A helical minibinder against Streptomyces elongation factor Tu

The starting design is an 89-residue minibinder whose second and third helices lie against strands and loops of Streptomyces elongation factor Tu. The target sequence may represent a single domain of that protein.

Target: MENDNVCGKLQIYSVEDRGPTHATCVVRCVGGVARTGHRFTASSAPDSFDENISITLTRIIRYGETVDFVDPPHNAKVDFSGEGVSVLERGVIVVSRTL

Starting design: MTAEEIKRDFQRAVASPGKYSEAEKRLFRRAIKDVRTYEAYVAGRLSAETGESALLEFEALLDYLPSRFRRQKRALRSAIRLTERALAQ

Helix 3 supplies most of the contacts, with its Glu57 reaching target Arg62, Tyr63, His74 and Asn75. Side chains from both helices gather around target Tyr63 and Pro73, while binder Glu49 and Asp63 form salt bridges with target Lys77 and Arg28, respectively. All structures and outcomes here are computed rather than measured, and reflect how a predictive model rates each variant's interface.

The first mutant carries S53L, at a helix 3 serine that rests against target Tyr63. Predicted binding is sharply reduced. The model finds no reliable placement for the binder, so no new contacts can be described. Leucine may be hard to accommodate among the neighbours it has here, and the starting sequence remains the working design.

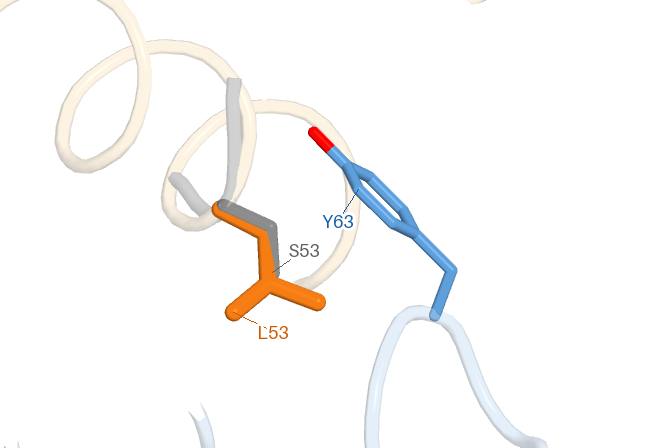
S53L is overlaid on the starting pose near target Tyr63, with the old side chain gray, the new one orange and target residues blue. These views use one predicted model apiece and draw its polar contacts as dashes; the text follows the consensus of the predictions, so the two can differ.

E57Q alters the glutamate that pairs with target Arg62, lies against Tyr63 and His74, and hydrogen bonds to His74 and Asn75, including the latter's backbone. The mutant comes out far behind in the prediction, with its position uncertain. Glutamine keeps nearly the same shape, which suggests that the negative charge matters.

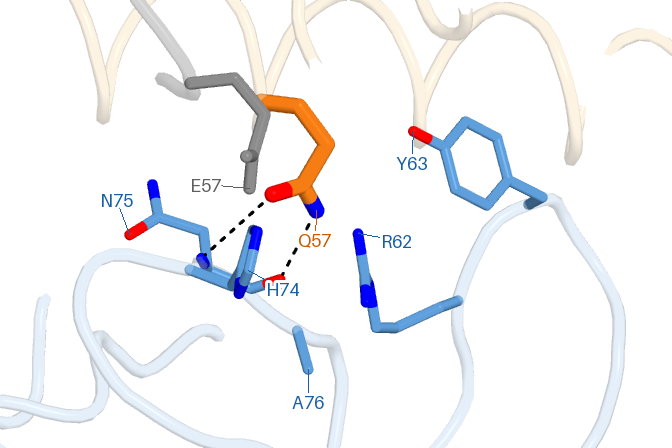
E57Q is shown with target Arg62, Tyr63, His74, Asn75 and Ala76.

In E59Y, a helix 3 glutamate that only grazes target Tyr13 and Arg28 becomes aromatic. Computed binding goes down steeply, and no dependable complex emerges. The slight original contacts do not explain so large a loss.

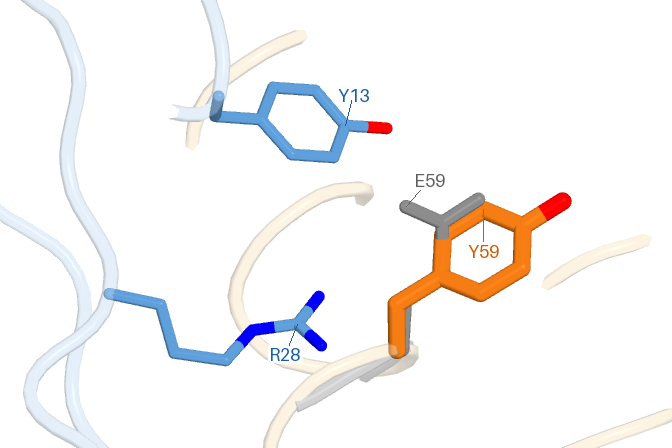
E59Y is laid onto the starting pose beside target Tyr13 and Arg28.

E57D shortens the binder side chain that links target Arg62, His74 and Asn75, while keeping its charge. This mutant is greatly inferior by the score and cannot be placed with confidence. With one methylene fewer, the carboxylate probably cannot reach all its partners at once.

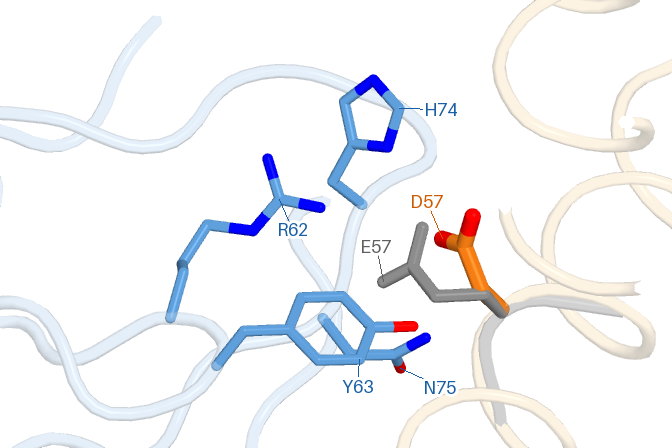
E57D is superimposed on the starting pose with target Arg62, Tyr63, His74 and Asn75.

A60N puts an amide where a helix 3 methyl group sits against target Arg28 and Pro73. Predicted binding is much reduced, leaving the arrangement of the complex unclear. A larger polar group may crowd this spot and shed water without gaining hydrogen bonds in return.

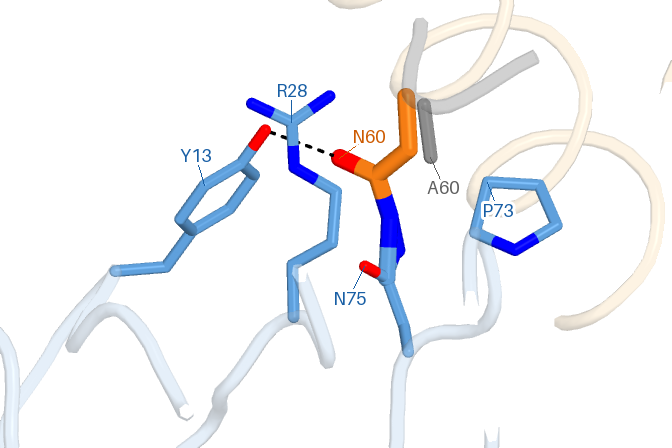
A60N appears among target Tyr13, Arg28, Pro73 and Asn75.

Y64G removes the helix 3 ring that lies on target Pro73. In the prediction it falls well behind the working design, with no settled binding mode. Aromatic rings pack well against proline, so losing this pairing is a likely cause, and glycine may also loosen the helix.

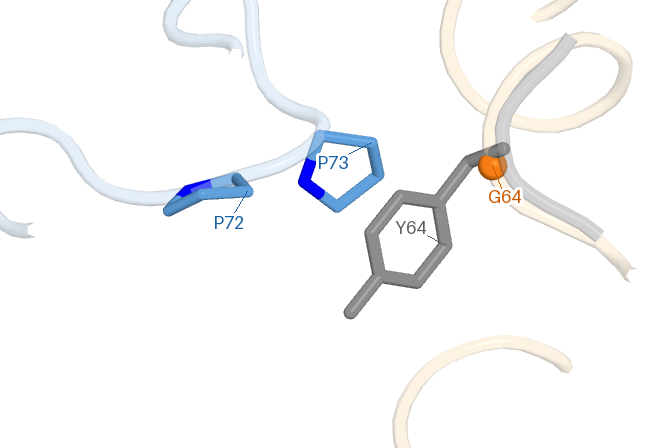
Y64G is mapped onto the starting pose next to target Pro72 and Pro73.

S53I replaces the serine beside target Tyr63 with a branched hydrocarbon. Computed binding drops heavily, and the model cannot locate the binder reliably. Isoleucine branches next to the backbone, which may be awkward in a helix held close to the target.

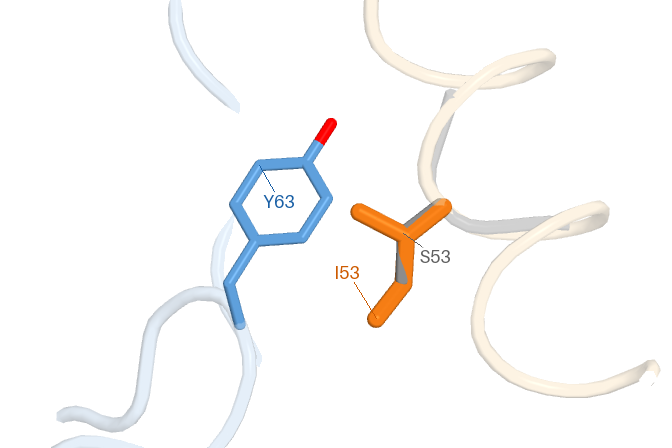
S53I is overlaid on the starting pose by target Tyr63.

E49I changes the helix 3 glutamate that forms a salt bridge with target Lys77. By the score, the result is far inferior. No trustworthy pose remains, plausibly because a hydrocarbon offers the lysine no opposite charge.

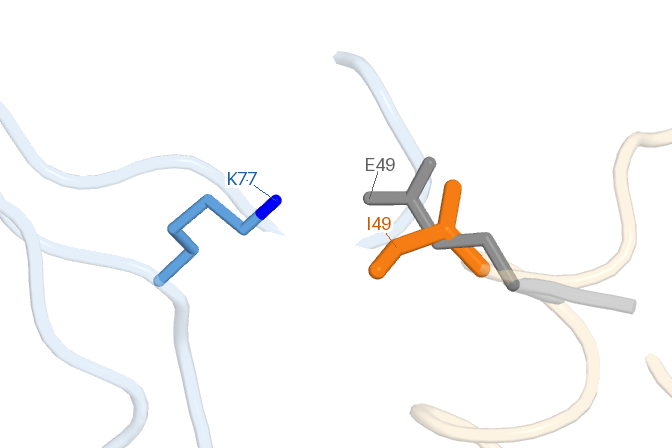
E49I is shown with target Lys77.

S53V places a smaller hydrophobic residue at the serine touching target Tyr63. Predicted binding is strongly reduced, and the docking is uncertain. Valine shares isoleucine's branching near the backbone and may meet the same difficulty.

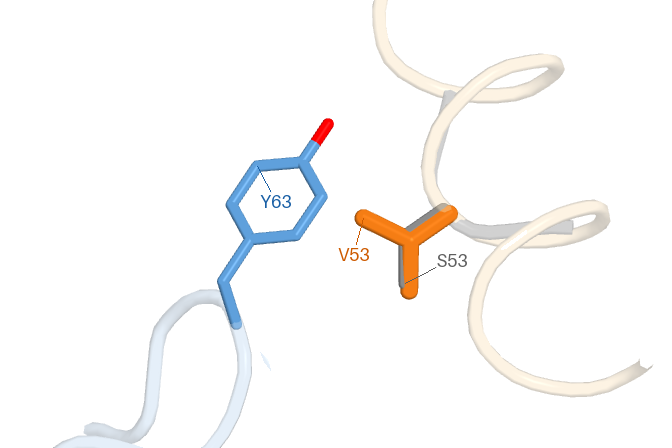
S53V is laid onto the starting pose near target Tyr63.

On helix 2, D34L replaces an aspartate that hydrogen bonds to target Tyr63. The mutant ends up far behind in the prediction, without a convincing placement. Leucine has a similar outline but cannot accept a hydrogen bond, so the polar contact probably matters.

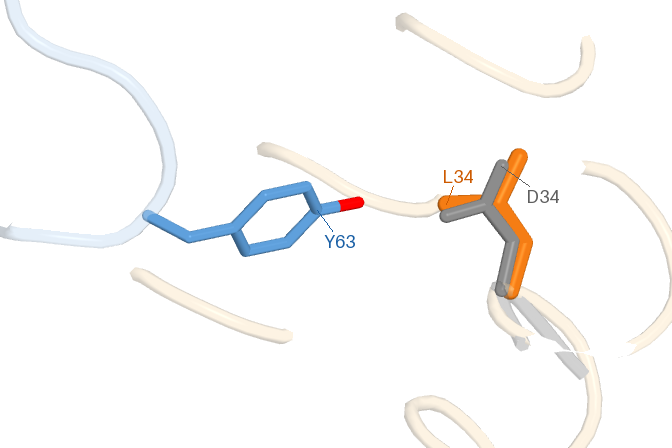
D34L is superimposed on the starting pose beside target Tyr63.

A54F enlarges a helix 3 alanine that just brushes target Tyr63. Computed binding goes down by a wide margin, and the complex is poorly defined. There may be too little room for a second ring beside the tyrosine.

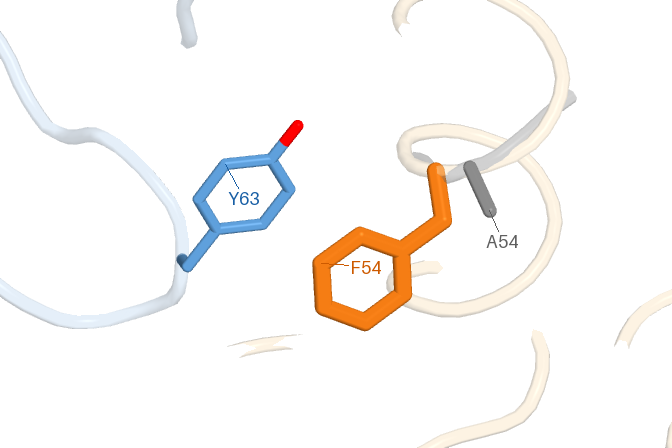
A54F appears next to target Tyr63.

L56F alters a helix 3 leucine that nestles against target Tyr13 and Asn75 and makes a backbone hydrogen bond to Asn75. It is markedly inferior by the score, with no reliable geometry. Both residues are hydrophobic, so the ring's size and flat shape are the likelier problem.

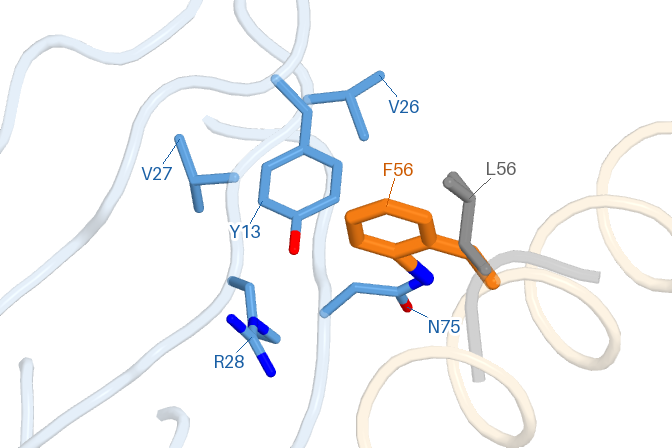
L56F is shown among target Tyr13, Val26, Val27, Arg28 and Asn75.

Y64L exchanges the tyrosine on target Pro73 for an aliphatic side chain. Predicted binding is greatly reduced, and the binder's position becomes doubtful. Hydrophobicity alone does not seem to replace the broad aromatic face.

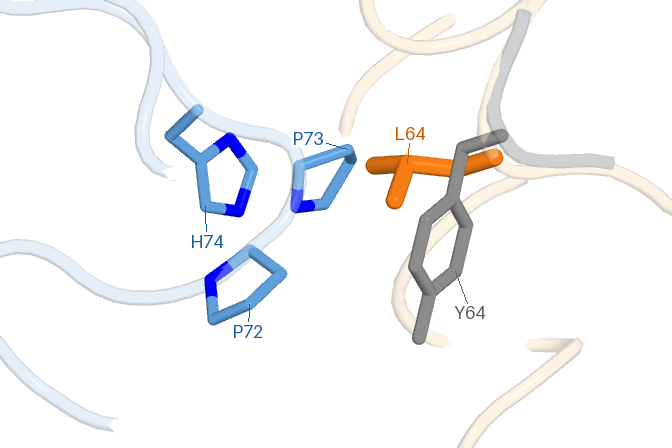
Y64L is mapped onto the starting pose with target Pro72, Pro73 and His74.

E57Y puts a ring in place of the glutamate held by target Arg62, His74 and Asn75. Computed binding falls a long way, with no credible pose to inspect. Taken with glutamine and aspartate, this suggests that the site needs both glutamate's charge and its reach.

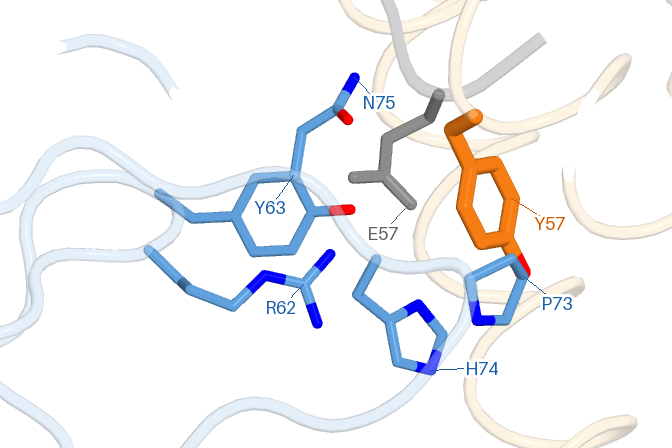
E57Y is drawn with target Arg62, Tyr63, Pro73, His74 and Asn75.

T50D introduces an acid at a helix 3 threonine that leans on target Tyr63. The mutant comes out far ahead in the prediction and becomes the working design. Asp50 makes only glancing contact with Tyr63, so direct contacts do not explain the gain. Removing threonine's branch near the backbone might favour the helix or ease packing around the ring.

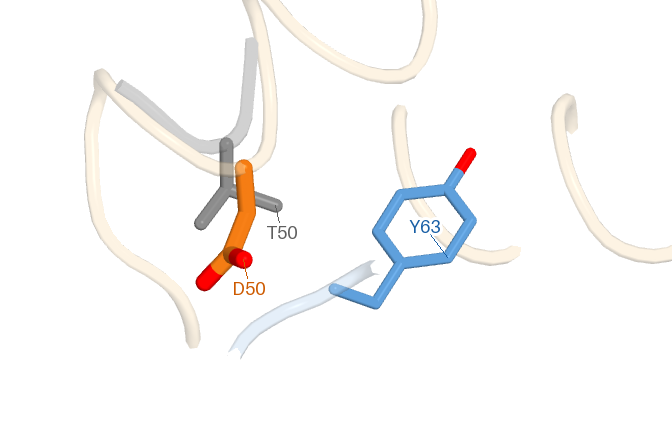
T50D is shown beside target Tyr63.

With Asp50 in place, T37A trims a helix 2 threonine that also touches target Tyr63. Predicted binding is improved, and the change is kept. Ala37 still meets the ring, and binder Asp50 and Ala54 now pack against it too, although Leu56 loses its packing with target Asn75. The smaller residue probably lets the tyrosine settle more closely between the helices.

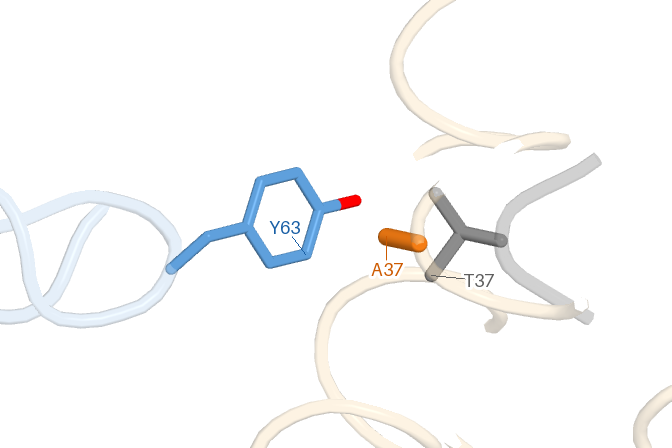
T37A appears with target Tyr63.

S53L is now made on the design carrying T37A+T50D, where the serine still rests on target Tyr63. Computed binding goes up, and leucine joins the working design. Leu53 spans target Tyr63, Asn75 and Ala76, while binder Leu56 regains its packing with Asn75. The wider contact likely accounts for the gain. Since the same change fares so poorly in the starting design, its value appears to depend on Asp50, Ala37 or both.

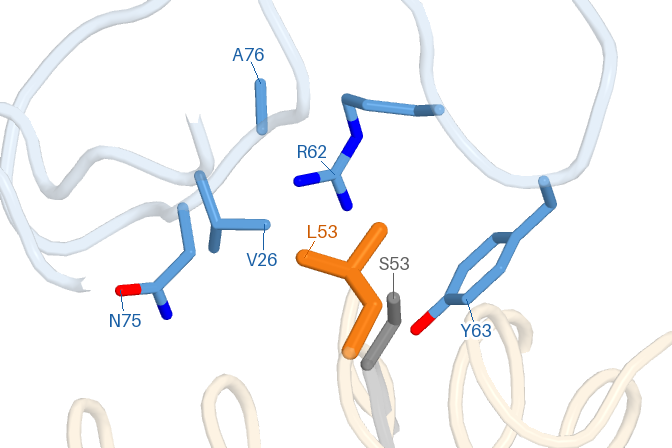
S53L is shown among target Val26, Arg62, Tyr63, Asn75 and Ala76.

Y64L, made on T37A+T50D+S53L, again replaces the ring lying on target Pro73. The mutant is far inferior by the score, and tyrosine stays. Leu64 does touch the proline, but binder Ala60 loses its packing with target Arg28. The aromatic ring may therefore help to seat this whole stretch of helix.

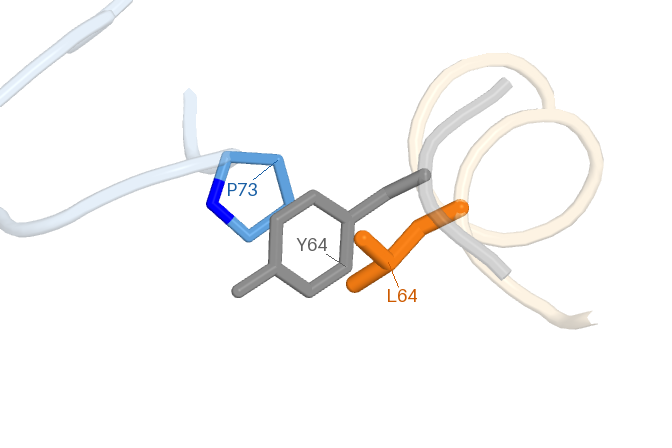
Y64L is drawn next to target Pro73.

The best design overall is T37A+T50D+S53L, which has a confidently modelled interface and comes out far ahead of the start in the prediction.

Final design: MTAEEIKRDFQRAVASPGKYSEAEKRLFRRAIKDVRAYEAYVAGRLSAEDGELALLEFEALLDYLPSRFRRQKRALRSAIRLTERALAQ

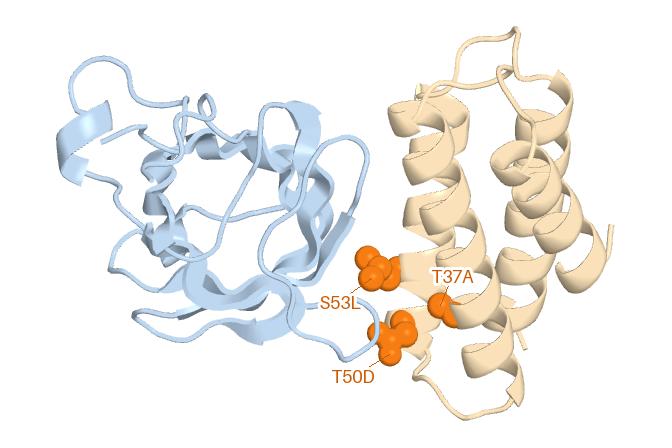
The whole final complex is shown with the target pale blue, the binder pale orange and the side chains that differ from the start as orange spheres.

The predictions favour a binder that fits closely around target Tyr63. That means a hydrogen-bonding aspartate at binder position 34, which in the final model also pairs with target Arg62, small alanines at 37 and 54, and aspartate rather than threonine at 50. In that setting, leucine at 53 extends the packing to target Asn75 and Ala76. Along helix 3, the predictions also favour Glu57 for the polar site formed by target Arg62, His74 and Asn75, Glu49 opposite target Lys77, Leu56 against target Tyr13 and Asn75, and a small Ala60 with an aromatic Tyr64 at target Pro73.

They disfavour hydrocarbons in place of the acids at binder positions 34 and 49, a shorter or uncharged residue at 57, aromatic rings at 54, 56 or 59, asparagine at 60, and loss of the ring at 64. Hydrophobic bulk at 53 is also disfavoured while both original threonines remain, so the residues around target Tyr63 are best judged together.